The target is MobC, a bacterial mobilization protein from the Chromatiaceae, or possibly a single domain of it.

Target sequence: MASPRICLRIPERLCRLIDARRGGTTLSAWLRDAASHRVTSEVGLGHELIASLAEHNRQLRGLGINLNQLAHAANEGRPVAVNQKMLADIRASLRETRTLLAEIKERLPE

The site lies mainly along helices in the latter part of the chain, where leucines and isoleucines are interspersed with asparagines and basic residues. The starting design is a 66-residue minibinder made of two helices, a connecting loop and an acidic tail.

Starting sequence: SLEKALKEHKKLMKFLYKLVQNNPPKDPKDAKILKEIKKSFKEIDKQHKELLKKLKKLKDDDDDDD

Predicted complex (target, then binder):
């Protein structure tokens, strides 16, 4: 199926503002990115999933702080290893991730 | 945005995977859970690639339609 072609007029002042912000991207690419962002943000279930993913990322950063202390000790030559509690926490986080990403995939347009 | 959250999550997953690989558990009793963890990281990497590709398709209108 061929992609539809759309023609539109952009007020000159707005066009100049876009030109100043798009950097090396083309106007068409910039507009497609903006439209894609608007579409994915305006899906009501997408707002809840984005919030869930953001909260999950905050939890992962906390886990990463604990593991980063382990990485710093290893770089200094101290004997360290991920313990059983950390492994269980990682496994639980990965299970939640897989469920969340699968749900996001199901709700994105084809 | 969804794309921003997914890209951040991907970076966190790569960081965590690297930490586990560089600091493997010493207790052989943990070998099974480590294997499960490594498999899950690989599946999640696949899921990230699929999702980011779908988001890119929403933005791209390339020559494949000719």
């Amino acid at each position: 199926m061929a992609s539809p072609r759309i023609c539109l007029r952009i007020p000159e002042r707005l066009c100049r503002l876009i030109d100043a912000r798009r950097g090396g991207t083309t106007l068409s690419a910039w507009l497609r990115d903006a439209a894609s962002h608007r579409v994915t943000s305006e899906v009501g279930l997408g707002h809840e999933l984005i919030a869930s993913l953001a909260e999950h990322n905050r939890q992962l950063r906390g886990l990463g702080i604990n593991l980063n202390q382990l990485a710093h000790a290893a770089n200094e030559g101290r004997p360290v290893a991920v313990n059983q509690k950390m492994l269980a926490d990682i496994r639980a986080s990965l299970r939640e991730t897989r469920t969340l990403l699968a749900e996001i995939k199901e709700r994105l347009p084809e | 945005s969804l794309e921003k959250a997914l890209k951040e999550h991907k970076k966190l997953m790569k960081f965590l995977y690297k930490l586990v690989q560089n600091n493997p558990p010493k207790d052989p009793k943990d070998a099974k859970i480590l294997k499960e963890i490594k498999k899950s990281f690989k599946e999640i990497d696949k899921q990230h690639k699929e999702l980011l590709k779908k988001l890119k398709k929403l933005k791209d209108d390339d020559d494949d339609d000719d």

Every structure and every effect on binding described here is computed rather than measured. Each mutant is made from the best design so far, the incumbent, and compared with it. Replacements are always in the binder.

With L to K at position 16 in place, the binder is predicted to underperform the incumbent. The leucine, in the first helix, rests against target L67. The lysine keeps that contact, reaches target L60 and L63, and hydrogen-bonds to the L60 backbone, while binder F15 loses target G64 and binder I33 loses target R91. A likely reading is that a backbone hydrogen bond cannot repay the cost of drawing a charge out of water and placing it among leucines. L16 stays.

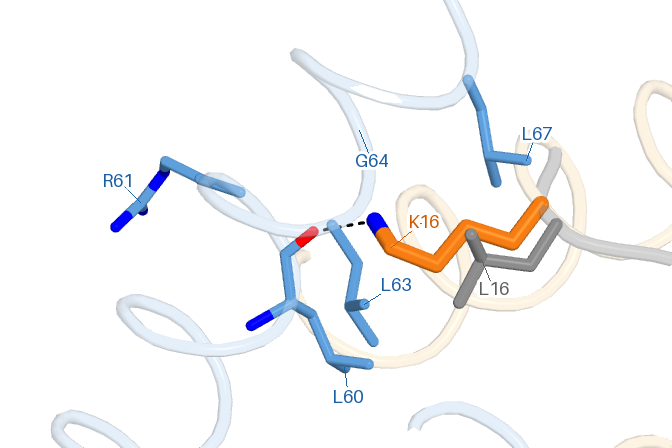
L to K at position 16, with the old side chain in gray, the new one in orange and target L60, R61, L63, G64 and L67 in blue. Each close-up shows one of several predicted models, with close polar atoms joined by dashes; the text follows the consensus of the predictions, so the two can differ.

The mutant with H to Q at position 9 and V to G at position 20 shows essentially unchanged predicted binding. Both positions are in the first helix. The histidine touches target L53 and N57 and hydrogen-bonds to T97; the glutamine bonds to N57 instead and touches L60 and T97. The valine only grazes target I90, and the glycine has no lasting contact. One polar arrangement seems about as serviceable as the other, and neither replacement is kept.

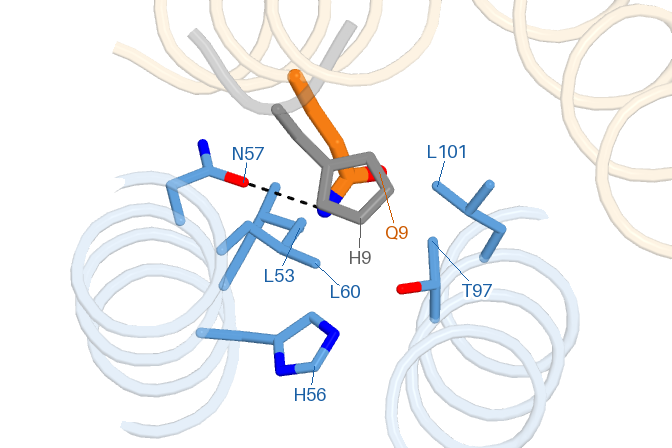
H to Q at position 9, with target L53, N57, L60 and T97.

Compared with the incumbent, Q to E at position 47 is computed to be about neutral for binding. This second-helix glutamine lies against target L101 and hydrogen-bonds to the backbone of R98. The glutamate gives up both for a salt bridge with target K105, and binder E43 pairs with target R98. Gains and losses plausibly cancel, and Q47 remains.

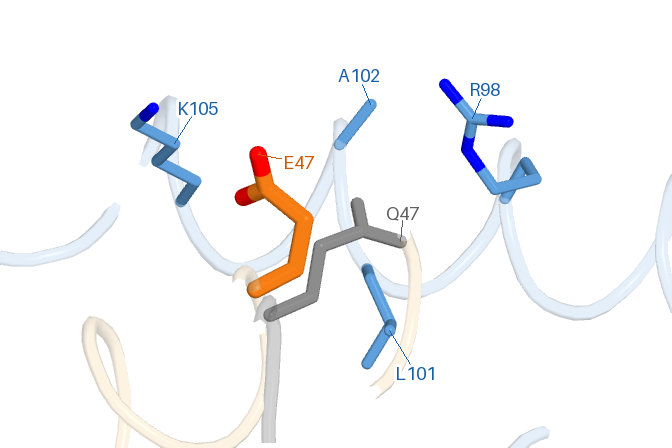
Q to E at position 47, beside target R98, L101 and K105.

Bearing E to D at position 8 and Q to R at position 47, the binder is predicted to hold the target with much the same strength. In the first helix, the shorter acid preserves the salt bridge to target R61. The arginine loses the glutamine's backbone hydrogen bond but still meets target L101, presumably through its hydrocarbon stem. Position 47 thus appears to tolerate either charge. The incumbent stands.

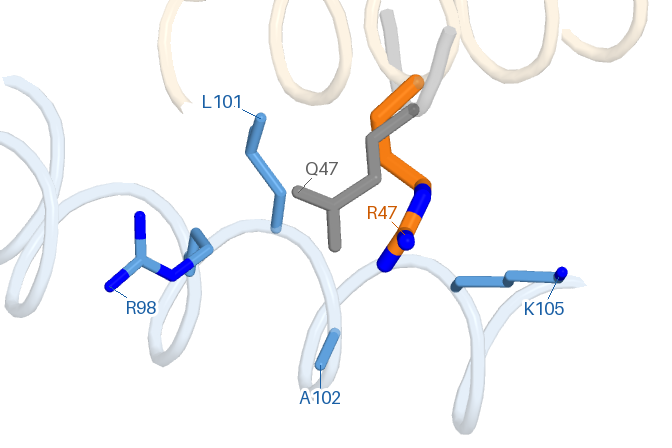
Q to R at position 47, beside target R98, L101 and K105.

With L to A at position 6 and L to M at position 12, the binder is expected to bind far less tightly. In the incumbent's first helix, L6 leans on target L53, and L12 fits against target N57, L60 and R61. The mutant cannot be placed reliably on the target, so there are no new contacts to interpret. Alanine removes nonpolar bulk and methionine is more flexible than leucine; either or both could unsettle the helix's fit. Both leucines are retained.

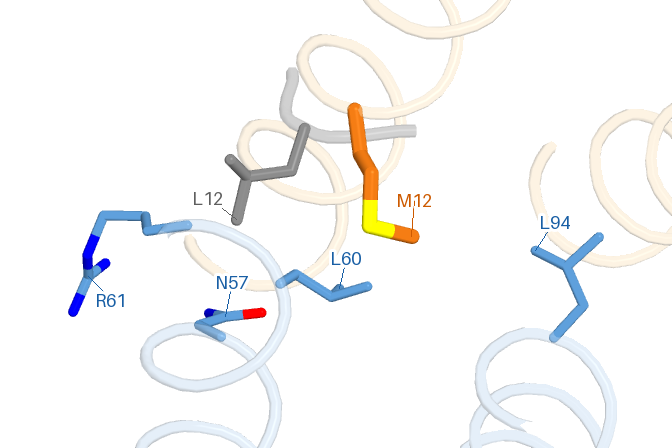
L to M at position 12, with the mutant laid onto the earlier design's pose near target N57, L60, R61 and L94.

For D to Q at position 65, the prediction is binding about level with the incumbent's. The position is in the acidic tail, and neither side chain engages the target steadily, which probably explains why the lost charge matters so little. The replacement is not adopted.

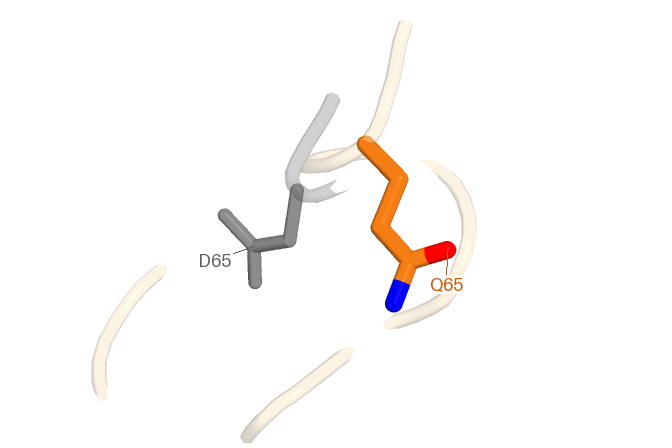
D to Q at position 65, with the old binder laid onto the new pose and no target residue near enough to draw.

With E to R at position 43 in place, the binder roughly matches the incumbent in predicted binding. The second-helix glutamate only brushes target R98, whereas the arginine lies against it and brings like charges close. The added contact may offset the repulsion, or water may screen it. E43 stays.

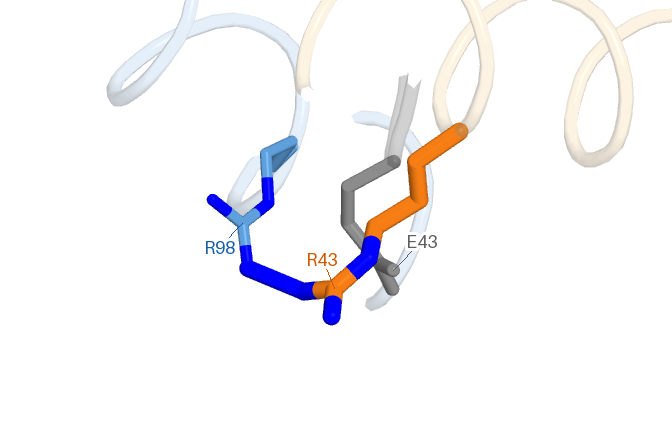
E to R at position 43, next to target R98.

The mutant with E to Q at position 36 shows little change in computed binding. A salt bridge from the second helix to target R91 dwindles to a glancing touch when the acid becomes an amide. This bridge seems to contribute little, as is common for ion pairs that compete with water. The incumbent keeps E36.

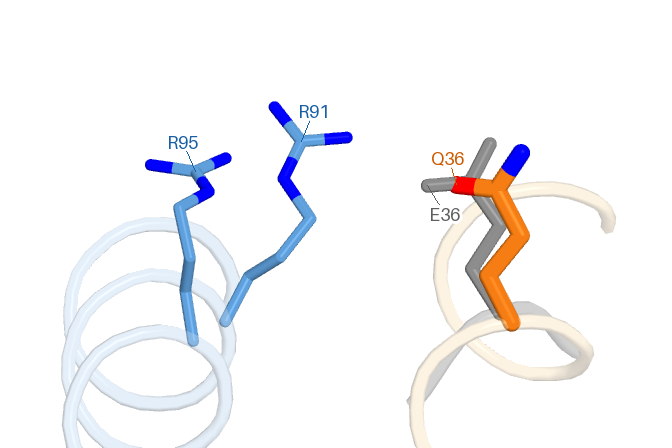
E to Q at position 36, with target R91 and R95.

Set against the incumbent, L to K at position 19 leaves computed binding roughly flat. Like the leucine, this first-helix lysine contacts target L67, and it adds a hydrogen bond to target N68. The contrast with position 16 suggests that a lysine is tolerable where its stem can cover a leucine while its tip finds a polar side chain. L19 is retained.

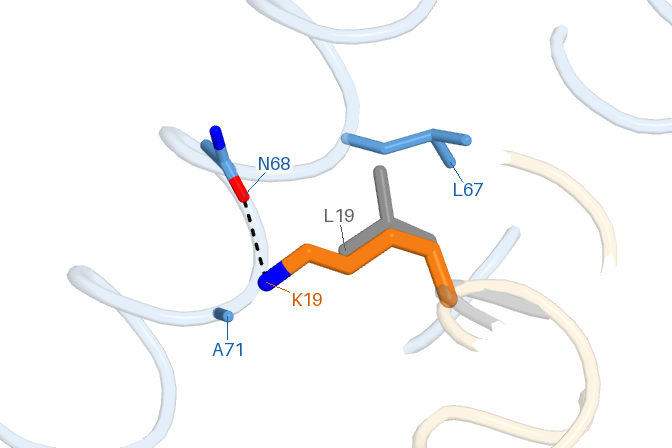
L to K at position 19, with target L67, N68 and A71.

Bearing F to W at position 15, the binder is predicted to bind the target more strongly. The phenylalanine, in the first helix, covers target G64 and N68; the tryptophan spans R61, G64 and I65. Binder L16 also gains target L60, while binder L12 loses it and binder F41 loses target I90. Glycine has no side chain and leaves a shallow hollow on a helix, which the broader indole ring plausibly covers better. This mutant becomes the incumbent.

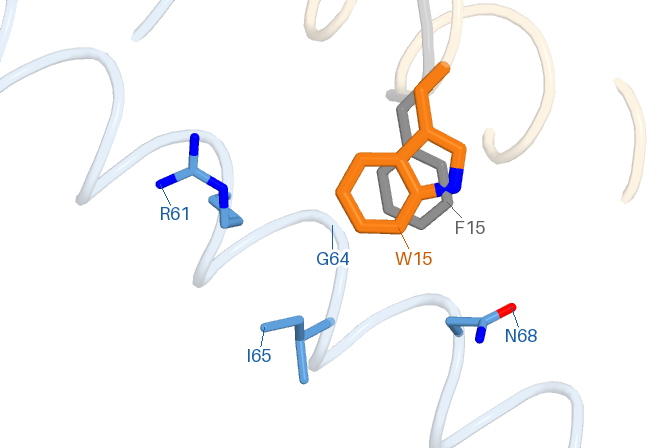
F to W at position 15, with target R61, G64, I65 and N68.

With H to M at position 9 and N to L at position 23, the binder is expected to bind far more tightly. The methionine gives up the histidine's hydrogen bond to target T97 and its contact with N57, settling among L53, T97 and L101. In the binder's loop, the asparagine touches target A71 and makes a backbone-to-backbone hydrogen bond with V82, whereas the leucine lies against L70 and A71. Other contacts shift as well: binder L6 gains target I104 and binder L12 regains target L60, for example, while binder W15 loses target R61.

Each replacement puts a nonpolar side chain where a polar one sat near target leucines, so better burial of hydrophobic surface is a reasonable inference. The gain cannot be apportioned between them. Both join W15 in the new incumbent.

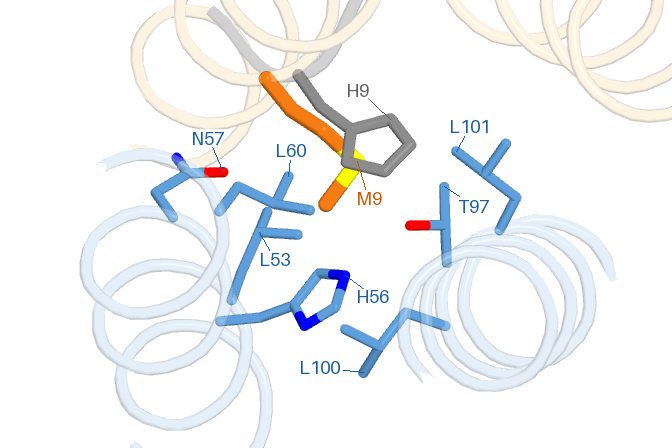
H to M at position 9, with target L53, N57, T97 and L101.

For L to I at position 16, the predicted verdict is binding about equal to the incumbent's. The leucine now touches target L60 and L63, and the isoleucine touches L60 and G64. Taken with the earlier lysine, this suggests that nonpolar character counts for more here than exact branching. L16 stays.

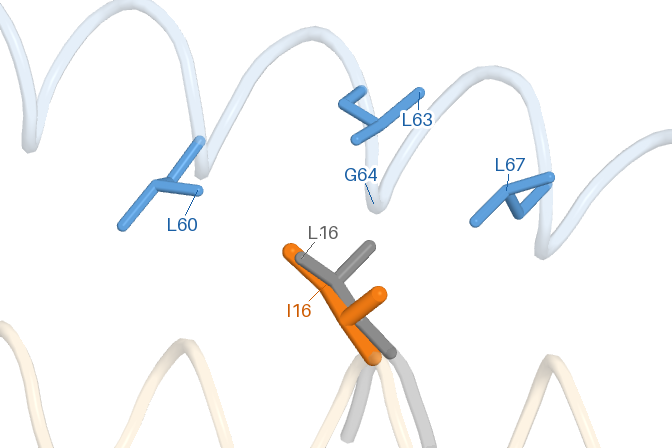
L to I at position 16, with target L60, L63, G64 and L67.

With N to M at position 22 in place, the binder is predicted to perform about as well as the incumbent. At the end of the first helix, the asparagine skims target A71, A74 and N75, and the methionine makes firmer contact with A71 and N75. This small, partly polar patch may offer too little to bury. The replacement is left behind.

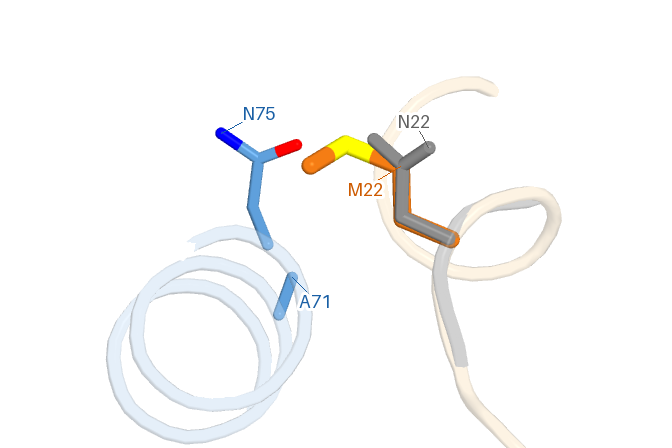
N to M at position 22, with target A71 and N75.

The mutant with D to H at position 30 and L to Y at position 51 shows poorer predicted binding. Both lie in the second helix. The histidine stays on target L87 and adds N83, but exchanges the aspartate's hydrogen bond to Q84 for one to the V82 backbone. The tyrosine keeps the leucine's contacts with target L101 and K105 and trades I104 for L108. Elsewhere, binder L2 and L6 lose target I50 and L53 respectively, and binder P24 loses its backbone hydrogen bond with target V82. These knock-on losses may account for the decline, though this mutant cannot show which replacement is responsible. Neither is kept.

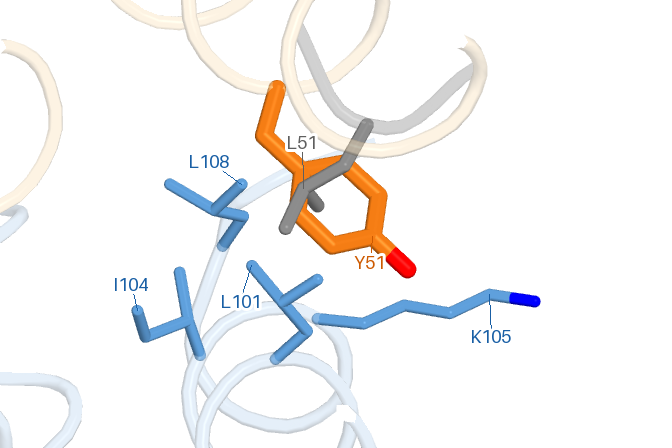
L to Y at position 51, with target L101, I104, K105 and L108.

Relative to the incumbent, L to M at position 23 together with P to W at position 24 is computed to be unfavorable for binding. The methionine leaves the leucine's partners, target L70 and A71, for L67, V82, M86 and I90. The tryptophan leaves the proline's partners, target A74 and V80, for P79, keeping the backbone hydrogen bond with V82 and adding one with V80. The contacts alone do not explain the loss, although removing a proline may make the loop costlier to order. L23 and P24 remain.

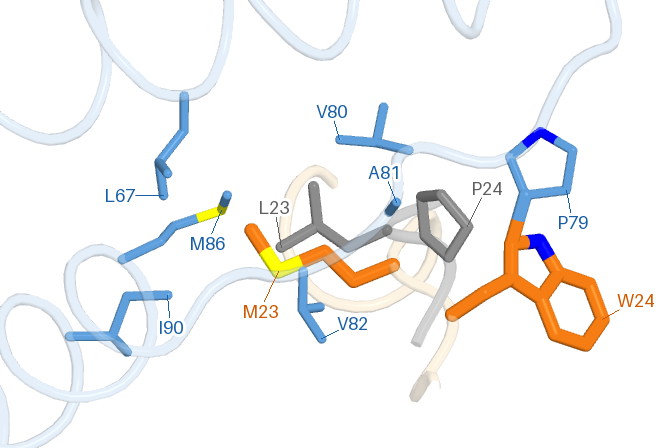
L to M at position 23 and P to W at position 24, with target L67, P79, V80, V82, M86 and I90.

Bearing E to D at position 8 and S to D at position 40, the binder has about the same modelled affinity. This time the shorter acid at position 8 loses the salt bridge to target R61 and merely grazes N57. In the second helix, the serine's hydrogen bond to target R98 becomes a salt bridge. The effects could cancel, or both could be small. The incumbent is unchanged.

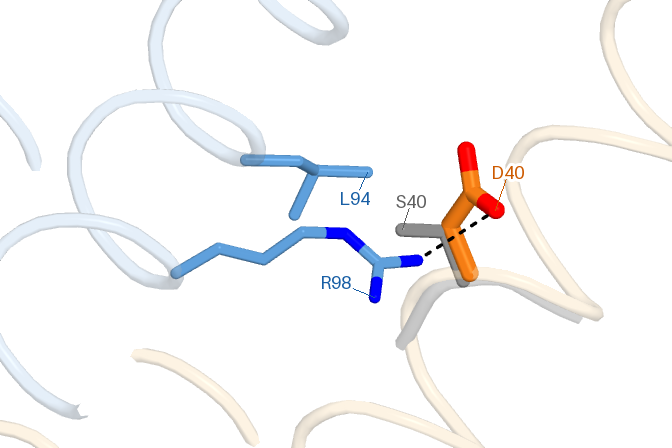
S to D at position 40, with target L94 and R98.

With S to D at position 40 alone, the binder is expected to bind about as tightly as the incumbent. The salt bridge to target R98 again replaces the hydrogen bond, and binder I44 loses target T97. Since the outcome is similar with either acid at position 8, two small effects seem likelier than a balance of large ones. S40 stays.

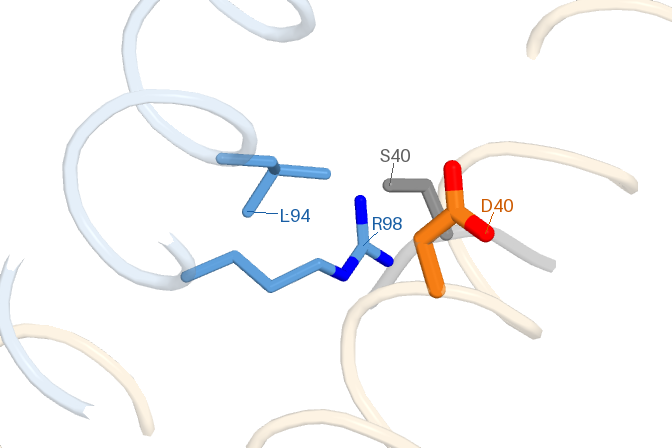
S to D at position 40, near target L94 and R98.

For E to D at position 8 combined with L to Y at position 51, the prediction is essentially no change in binding. The aspartate again gives up target R61 for a light touch on N57, the tyrosine again swaps target I104 for L108, and binder L6 loses target L53. Because the tyrosine is tolerated here, suspicion for the earlier decline falls on D to H at position 30, alone or in combination with it. Neither replacement is adopted.

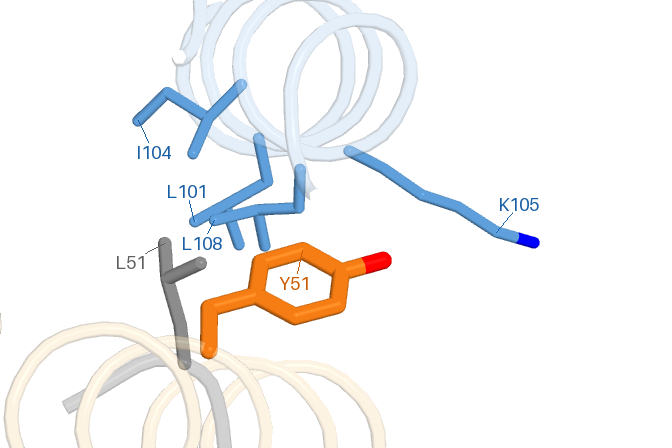
L to Y at position 51, near target L101, I104, K105 and L108.

The best design overall carries H to M at position 9, F to W at position 15 and N to L at position 23. It is predicted to bind far better than the starting design, and its interface is modelled with confidence.

Final sequence: SLEKALKEMKKLMKWLYKLVQNLPPKDPKDAKILKEIKKSFKEIDKQHKELLKKLKKLKDDDDDDD

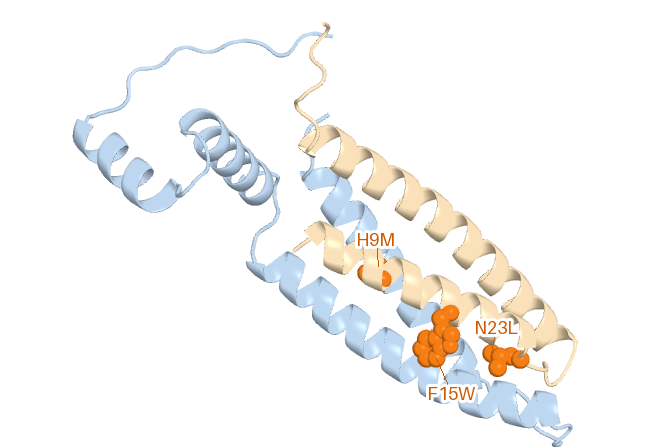
The whole final complex, with the target in pale blue, the binder in pale orange and the side chains that differ from the start as orange spheres.

The predictions favor a binder that meets this target's leucine-rich helices with a continuous nonpolar face. In the binder's first helix, that means leucines at positions 6 and 12, leucine or isoleucine at 16, and a broad tryptophan ring at 15 over target G64. Methionine at binder position 9 and leucine at 23 are favored as a pair, the former facing target L53, T97 and L101, the latter target L70 and A71. Binder P24 holds a backbone hydrogen bond with target V82. In the second helix, binder I33, I37, F41, I44 and L51 cover the target from L87 to K105, although for all but L51 the evidence is modelled contact alone.

The predictions disfavor lysine at position 16 and three paired changes: alanine at 6 with methionine at 12, most severely; methionine at 23 with tryptophan at 24; and histidine at 30 with tyrosine at 51. They are largely indifferent to the salt bridges and charges altered at binder positions 8, 36, 40, 43 and 47. What they reward is hydrophobic side chains that fit the target's nonpolar surface along the binder's first helix and the start of its loop.